# A nanobody against a fungal cupin domain

The target is a cupin type-2 domain-containing protein from the leotiomyceta fungi. The site is mostly loops, offering aromatic side chains, polar groups and exposed backbone to a 113-residue nanobody. All structures and binding outcomes here are computed, and none has been measured.

Target: MILLMKNLTMTTNHTNDPAASPSPLRRIVTGHSSTGKAIVTNDDVLCPVNFFDPSSLASSTDFGLTLLFRSEAEASSTDDSKTIASPASISISNTVPFRDPYKTAMQIVEPGHVNWRLLDLPPHSTAPLHRTTSVDLGVVLKGEVVLELDDGVERILKEHDSIVQRGTIHAWHNRTDSSVRMMFIILPSDAVISHDGQALDDVGIEV

Starting nanobody: QVQLVESGGGLVQPGRSLRLSCAASGYTIKYKLMAWYRQAPGKQRELVASILSPAMTNYADSVKGRFTISRDNGKNTVYLQMNSLKPEDTAVYYCNVPWEDYWGQGTQVTVSS

Computed backbone of the complex, before any changes:
């Protein structure tokens, strides 16, 4: 009879705010012309996507996700194209044309790939405890968020504060009346091995 | 190879219940966003429900309070409990992994007297 951890409320403001949505953002991508000149290949305004329904844009009450970049590797030309890489191995090509990850399928951590994303947390919301096998390089772009780790440890991060998440279990809490925007670069890693020899693999919310 | 296999559809009378199951193979659903979509004849496919965890779920307005999405990670399976079924719930129901764009083949649900 665990009552509840209803502290995980997803409630937001009570007003009917039909025009509210997380701010769009501009992304510029550069590349090379056929003659090797530096050019702009993309200059886009991206609207955050509803995390729970990627076919829809996020509203002010949704968790917003904006996928900015996902690395690509050079296509293999060898007959033994099944080269096995460790989950943490990364190969990034500037020759393969940019493939826009916005609104496409993407895991939070993809072995062999770096990804770059924005997360928008609505007021009074929580991204519950989870762990990924990655190094997450993050910064708060707007608002104030609370990091929760094990044993009730919490840290408040304010605008422009940064975090290096080294495969640790964590939650993000927006306990404010304003939205929070965070930016993350996520690099896949091997799992952390504890003193007891146990791998600390991916963890999401318990089911 | 990833497969999502739906089951549990059928013909039922209005007001009755059905439970759909989606068994995944070749893909571990633990910690992934999982969803049910449906497509009625002549209509676009629409989200019915999605689940990241028991505490993080999303439902279409038309099914809130009647449908419940759940998951059993040990069986690598997602469920949709559909109560108080109405004729307008008639559709092919698809299991989906939204951020990976994997789809099942669908199961038909028909609600008619």
């Amino acid at each position: 009879m665990i009552l509840l951890m209803k502290n995980l409320t997803m409630t937001t403001n009570h007003t009917n705010d039909p025009a509210a949505s997380p701010s769009p953002l501009r992304r510029i991508v550069t590349g090379h012309s056929s003659t090797g000149k530096a050019i702009v290949t993309n200059d886009d305004v991206l609207c955050p996507v509803n995390f729970f329904d990627p076919s829809s844009l996020a509203s002010s009450t949704d968790f917003g996700l904006t996928l900015l970049f996902r690395s690509e590797a050079e296509a293999s030309s060898t007959d033994d194209s099944k080269t096995i890489a460790s989950p943490a191995s990364i190969s990034i090509s500037n020759t393969v044309p940019f493939r826009d990850p916005y609104k496409t399928a993407m895991q939070i951590v993809e072995p062999g790939h770096v990804n770059w994303r924005l997360l928008d947390l609505p007021p009074h919301s929580t991204a519950p405890l989870h762990r990924t096998t990655s190094v997450d390089l993050g910064v708060v772009l707007k608002g104030e968020v609370v990091l929760e780790l094990d044993d009730g440890v919490e840290r408040i991060l304010k605008e422009h504060d940064s975090i290096v998440q080294r495969g640790t279990i964590h939650a993000w809490h927006n306990r404010t009346d304003s939205s929070v925007r965070m930016m993350f670069i996520i690099l896949p890693s091997d799992a952390v091995i504890s003193h007891d020899g146990q791998a600390l693999d991916d963890v999401g919310i318990e089911v | 190879q990833v497969q999502l296999v739906e089951s549990g559809g059928g013909l039922v009378q209005p007001g009755r219940s059905l439970r759909l199951s989606c068994a995944a193979s070749g893909y571990t659903i633990k910690y992934k966003l999982m969803a049910w979509y449906r497509q009625a004849p002549g209509k676009q496919r629409e989200l019915v429900a999605s689940i990241l965890s028991p505490a993080m779920t999303n439902y279409a307005d038309s099914v809130k309070g009647r449908f419940t999405i759940s998951r059993d990670n040990g069986k690598n399976t997602v469920y949709l409990q559909m109560n108080s079924l109405k004729p307008e719930d008639t559709a092919v129901y698809y299991c989906n992994v939204p951020w990976e764009d994997y789809w099942g083949q669908g199961t038909q649900v028909t609600v008619s007297s």

Numbering runs sequentially along each chain, without an antibody scheme. Swapped residues always belong to the binder, and the residues they contact to the target. Each trial is compared with the reference, the best design so far, beginning with the starting nanobody.

## Trial 1

We begin with K32→R, S50→T and L52→I. K32 in CDR1 has no steady partner. In CDR2, S50 hydrogen-bonds to the backbone of target F52, and L52 rests against F51 and F52.

The variant is predicted to bind far less strongly than the reference, and it finds no reliable placement. The swaps look conservative, but threonine and isoleucine branch close to the backbone and may crowd the target's phenylalanines.

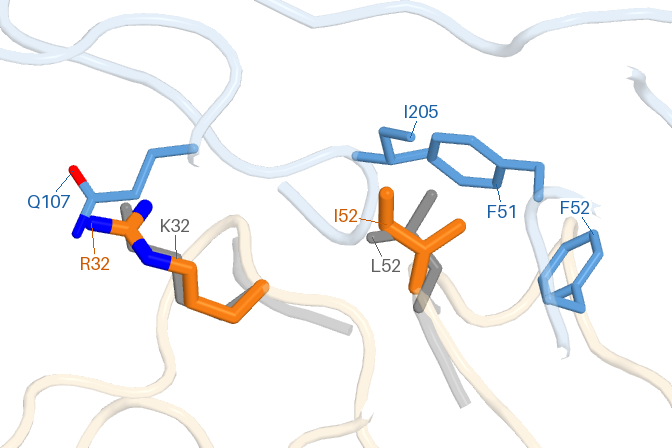
L52→I and K32→R near target F51, F52 and Q107, with old side chains gray, new ones orange and the target blue. These views use one predicted model apiece and draw its polar contacts as dashes; some don't hold up in repeat predictions, and the text doesn't count them.

## Trial 2

Next come L33→I, S50→D and E100→D. L33 in CDR1 lies against target F51 and F52, S50 bonds to the F52 backbone, and E100 in CDR3 hydrogen-bonds to Q107.

Given these swaps, the binder is expected to bind much worse, with no dependable pose. A carboxylate beside the aromatic patch could be costly to bury, though any of the three might be responsible.

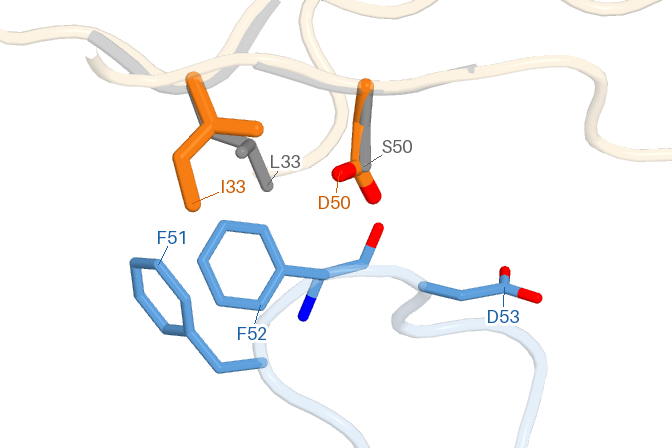
L33→I and S50→D overlaid on the reference pose, near target F51, F52 and D53.

## Trial 3

The swaps are S53→V, M56→V and D101→I. S53 only grazes target I205, and D101 grazes A105, while M56 in CDR2 reaches F52, F63 and P128.

Here predicted binding falls sharply, and the docking becomes uncertain. Methionine has the most contact to lose, and valine is probably too short to span its partners.

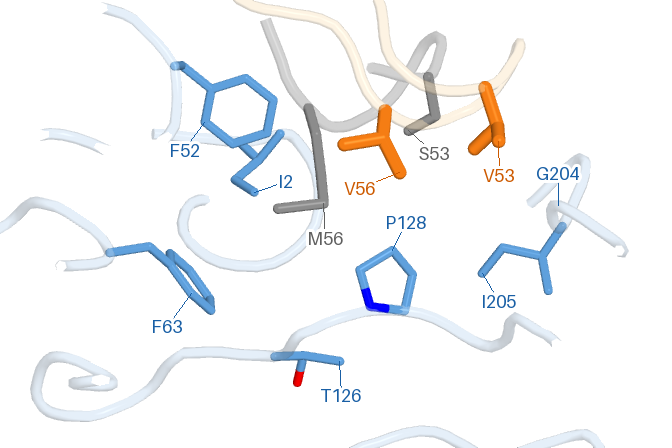
M56→V and S53→V near target F52, F63, P128 and I205.

## Trial 4

This trial pairs Y31→D with L52→K. Y31 in CDR1 hydrogen-bonds to the backbone of target D202 and leans on V203 and G204; L52 touches F51 and F52.

The pair is a major setback for predicted binding, leaving no trustworthy pose. Both charges look poorly placed, with aspartate near the acidic D202 and lysine against a nonpolar surface.

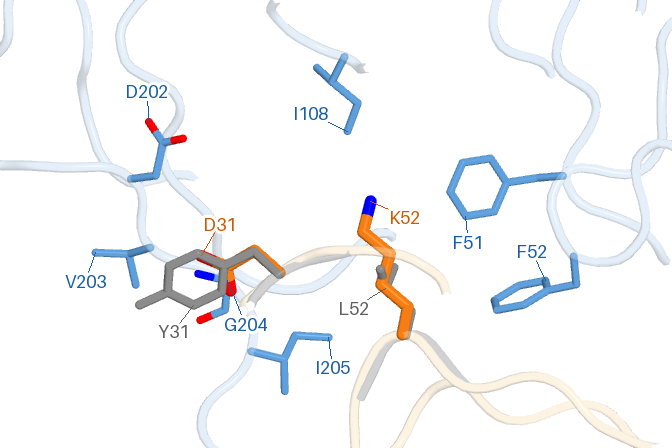
Y31→D and L52→K overlaid on the reference pose, near target F51, F52 and D202.

## Trial 5

Now we have L33→W, P54→K and E100→F. L33 contacts target F51 and F52, the binder's P54 touches V207, and E100 bonds to Q107.

When these are modeled, the complex is severely destabilized and has no convincing arrangement. Tryptophan may overfill leucine's space, but the variant also gives up a proline's rigidity and a hydrogen-bonding side chain.

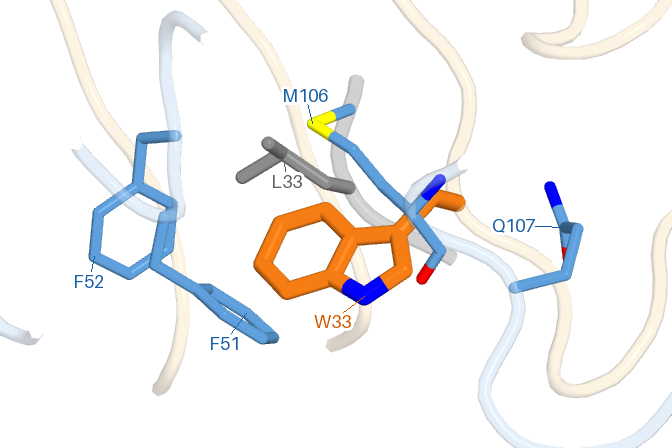
L33→W near target F51, F52, M106 and Q107.

## Trial 6

Y31→R, L33→F and M56→Q alter the residues facing, respectively, target D202 to G204, the F51/F52 pair, and F52, F63 and P128.

This variant seems, in the prediction, to bind far more weakly, and its position is unresolved. Arginine could in principle pair with D202, but any such benefit may be outweighed by extra bulk at 33 or a polar amide among the rings around 56.

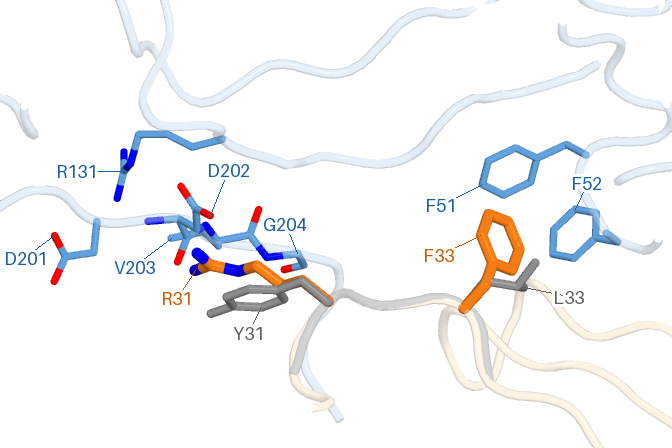
Y31→R and L33→F overlaid on the reference pose, near target F51, F52 and D202.

## Trial 7

K32→S shortens a side chain with no steady contact, and M56→I replaces the methionine lying across target F52, F63 and P128.

With these swaps the nanobody is expected to bind much worse, and it has no settled pose. Isoleucine is hydrophobic, so the trouble may be its shape: like valine, it branches early and lacks methionine's reach. An indirect role for K32 remains possible.

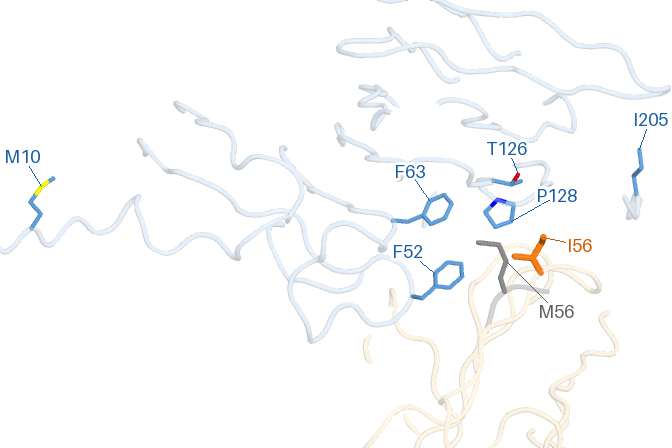
M56→I near target F52, F63 and P128.

## Trial 8

Both swaps, Y31→M and L33→N, fall in CDR1. The tyrosine engages target D202 to G204, and the leucine covers F51 and F52.

Here computed binding drops steeply, with no credible docking. Asparagine is close to leucine in size but polar, and probably a poor partner for phenylalanine. The effect of M31 cannot be separated from it.

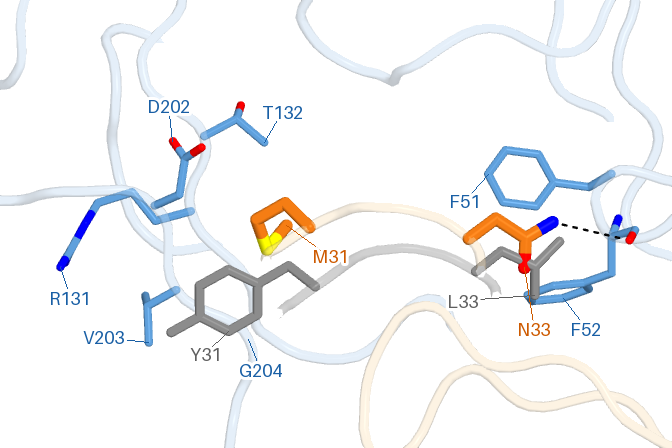
Y31→M and L33→N near target F51, F52 and D202.

## Trial 9

Y31→T is combined with M56→F. Y31 holds the backbone of target D202, while M56 meets F52, F63 and P128.

Together they improve predicted binding, and this variant becomes the reference. F56 keeps methionine's partners and adds F51 and A127, whereas T31 makes no steady contact. Framework Y37 now also rests against target D53, and the binder's P54 leaves V207. A flat ring filling the aromatic patch is the likeliest source of the gain, and the tyrosine's contacts appear dispensable in this pose.

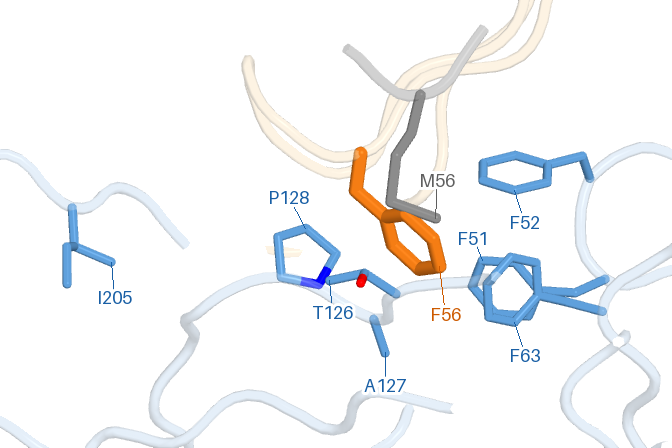
M56→F among target F51, F52, F63, A127 and P128.

## Trial 10

The next set is L33→G, S50→R and E100→Q. L33 lies on target F51 and F52; S50 now only brushes F52, and E100 brushes M106 and Q107.

The modeled complex is greatly destabilized, with no reliable pose. Glycine removes a hydrophobic side chain, and arginine puts a bulky charge where a small serine sat. Either seems more disruptive than the glutamine.

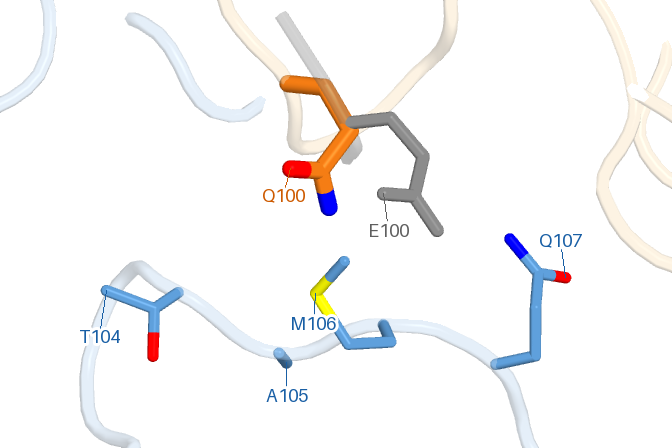
E100→Q overlaid on the reference pose, near target M106 and Q107.

## Trial 11

A55→P, T57→F and N58→G all lie in CDR2. A55 touches target P128, N58 rests on F52, and T57 just reaches F52.

The variant is predicted to bind far less strongly. P55 has no steady partner, F57 and G58 only skim F52, and the binder's F56 loses F63. Proline and glycine change the backbone's preferences, so they may displace the ring that lies between them.

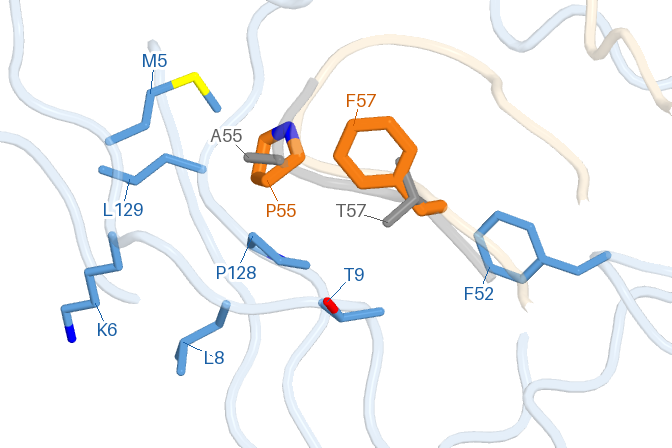
A55→P and T57→F near target F52, P128 and L129.

## Trial 12

We stay in CDR2 with A55→M, F56→L and N58→Y. A55 contacts target P128, N58 contacts F52, and F56 spans F51, F52, F63, A127 and P128.

Given this set, the binder is expected to bind much worse. L56 keeps F52 and P128 and picks up I205, but loses F51, F63 and A127. M55 has no steady contact, Y58 simply retains F52, and framework Y37 no longer rests against D53. Leucine probably cannot cover the surface that the ring does.

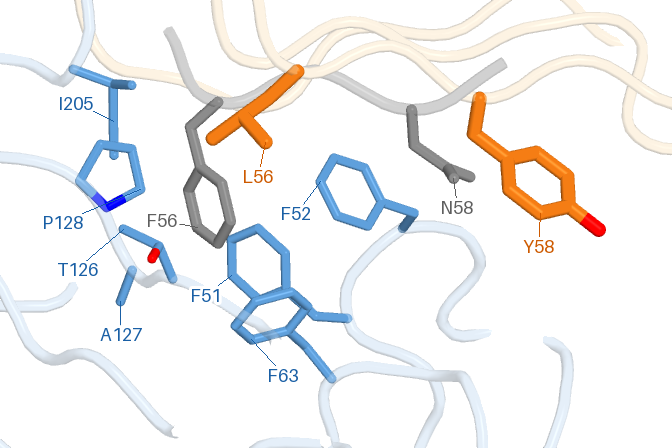
F56→L and N58→Y near target F51, F52, F63 and P128.

## Trial 13

The swaps are S53→I, A55→N and N58→S. S53 makes glancing contact with target E206, A55 touches P128, and N58 touches F52.

Here predicted binding rises, and all three are carried into the new reference. I53 settles against P128 and G204, N55 and S58 keep their predecessors' partners, and the binder's S50 closes up on F52. Added nonpolar contact at 53 is a plausible explanation, although it is not tested alone.

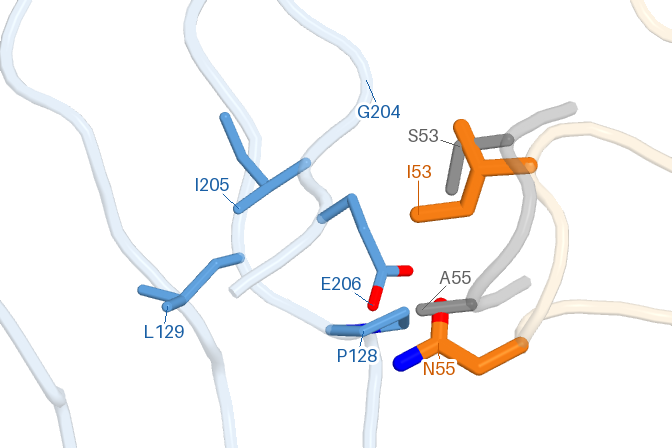
S53→I and A55→N near target P128, G204 and E206.

## Trial 14

T31→Y, L52→M and W99→Q involve all three CDRs. T31 hardly reaches target D202, and L52 contacts F51. W99 lies against V49, F51, P54 and L65, with hydrogen bonds to the backbones of F51 and M106.

The combination improves predicted binding and becomes the reference, in a shifted pose. Y31 now pairs backbone to backbone with target I108, hydrogen-bonds to D202 and nestles among V109, P111, T132 and I205. M52 reaches F51, M106 and I108. Q99 bonds to the backbones of target P54 and K103 and touches T104.

The binder's K30 also gains a salt bridge to D202 and contact with I205, while L33 loses F51 and Y37 loses D53. Giving up the bulky tryptophan may let the nanobody settle where tyrosine is more useful than it was at the start.

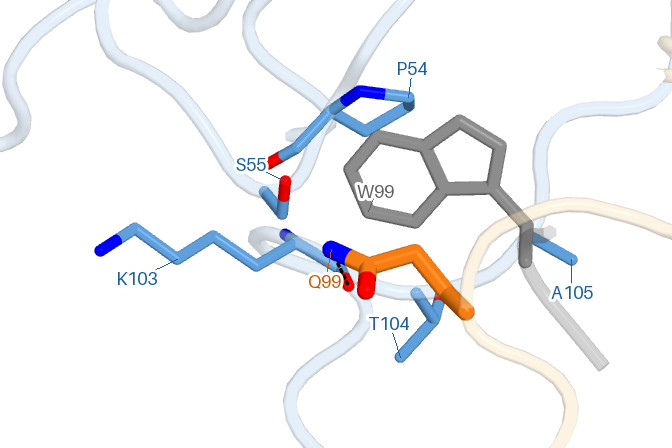
W99→Q near target P54, K103 and T104, with the old binder overlaid on the new pose.

## Trial 15

Next are Y31→I, M52→Y and V97→I. Y31 has its network around target I108 and D202, M52 touches F51, M106 and I108, and V97 grazes A105.

In the model, these strongly destabilize the complex. I31 retains only a faint contact with D202, Y52 loses M106, and I97 has no steady partner. Q99 gains a bond to the M106 backbone, but framework R71 and N73 lose theirs to V207 and I205, and K30 leaves I205. The shifted pose probably relies on the ring at 31, and perhaps on flexibility at 52.

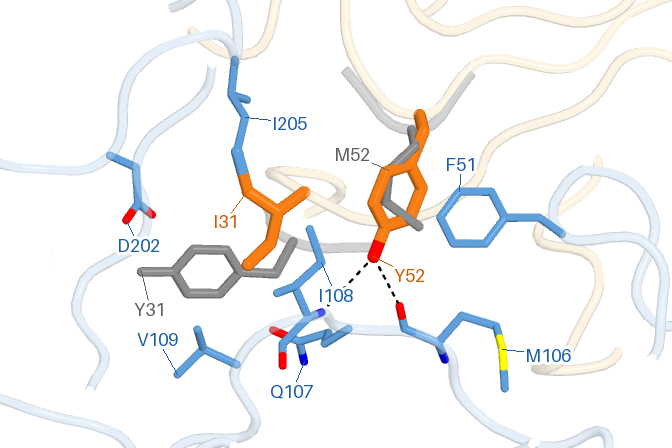
Y31→I and M52→Y near target F51, M106, I108 and D202.

## Trial 16

This trial makes L33→H, N55→F and F56→W. L33 now lies against target F52 and P54, N55 brushes P128, and F56 occupies the patch bounded by F51, F52, F63, A127 and P128.

The variant is predicted to bind far more weakly and cannot be placed with confidence. Tryptophan may exceed the room at 56, especially beside another new ring, and histidine makes position 33 more polar.

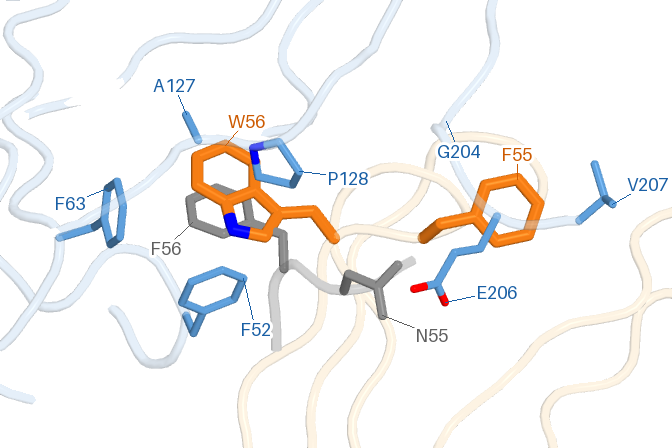
F56→W and N55→F near target F52, F63 and P128.

## Trial 17

Y31→G is paired with Q99→W. Y31 engages target I108, D202 and their surroundings; Q99 bonds to the backbones of target P54 and K103.

With this pair, the binder is expected to bind worse. G31 has no steady contact, K30 loses its salt bridge, and M52 leaves M106. Older contacts return: W99 meets V49, L65 and the F51 backbone, L33 regains F51, and Y37 bonds to D53. The nanobody appears to slip back toward its earlier arrangement, which may cushion the loss.

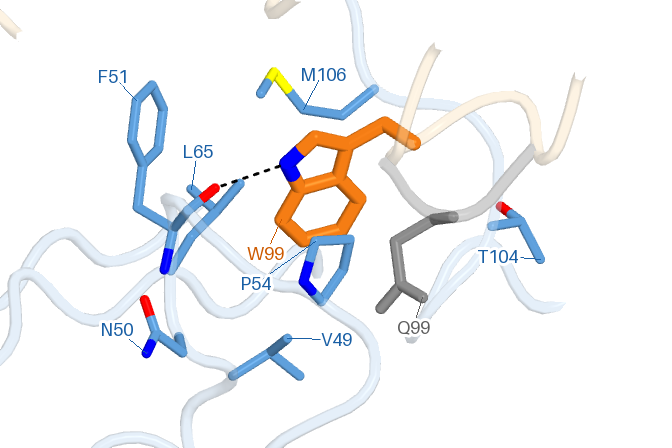
Q99→W near target V49, F51, P54 and L65, with the old binder overlaid on the new pose.

## Trial 18

The swaps are L33→I and P54→I. L33 touches target F52 and P54, while the binder's own P54 lies along I205, E206 and V207.

Here predicted binding falls sharply, leaving no dependable pose. Both positions remain hydrophobic, so shape is the likelier problem: proline may hold the CDR2 turn in place, and isoleucine may fit poorly at 33.

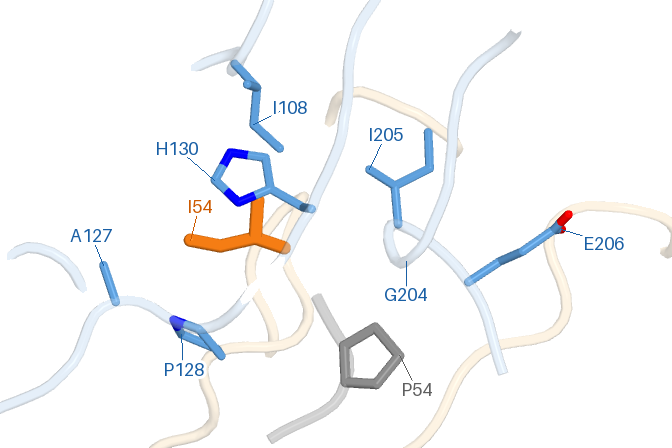
P54→I overlaid on the reference pose, near target P128, I205 and E206.

## What this target wants

The best design is the one from trial 14, predicted to bind far better than the start and with a confidently modeled interface. Its net swaps are L52→M, S53→I, A55→N, M56→F, N58→S and W99→Q.

Final nanobody: QVQLVESGGGLVQPGRSLRLSCAASGYTIKYKLMAWYRQAPGKQRELVASIMIPNFTSYADSVKGRFTISRDNGKNTVYLQMNSLKPEDTAVYYCNVPQEDYWGQGTQVTVSS

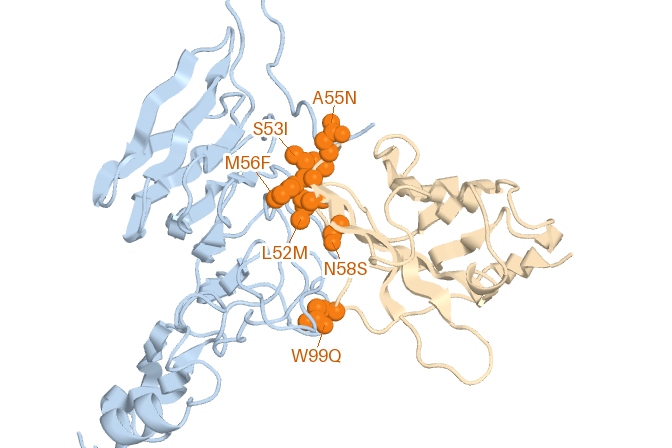
The final complex, with the target pale blue, the binder pale orange and side chains that differ from the start as orange spheres.

The predictions favor a closely fitted hydrophobic surface against target F51, F52, F63 and P128. Phenylalanine suits binder position 56, supported by flexible methionine at 52, isoleucine at 53 and leucine at 33. Small serines at 50 and 58 flank target F52.

Around that core, they favor tyrosine at binder position 31 to engage I108 and D202, lysine at 30 for the salt bridge, and glutamine at 99 to bond to exposed backbone. These appear to work as a set in the shifted pose. The binder's P54 and framework residues 71 to 74 hold the target's tail, I205 to V207.

The predictions discourage charges beside the aromatic patch, aliphatic branching or extra bulk at 56, and proline or glycine nearby in CDR2. Every variant that replaces the binder's L33, S50 or P54 is predicted to bind far worse. Since swaps always come in groups, these preferences are inferences about combinations, and firmest where a pattern recurs.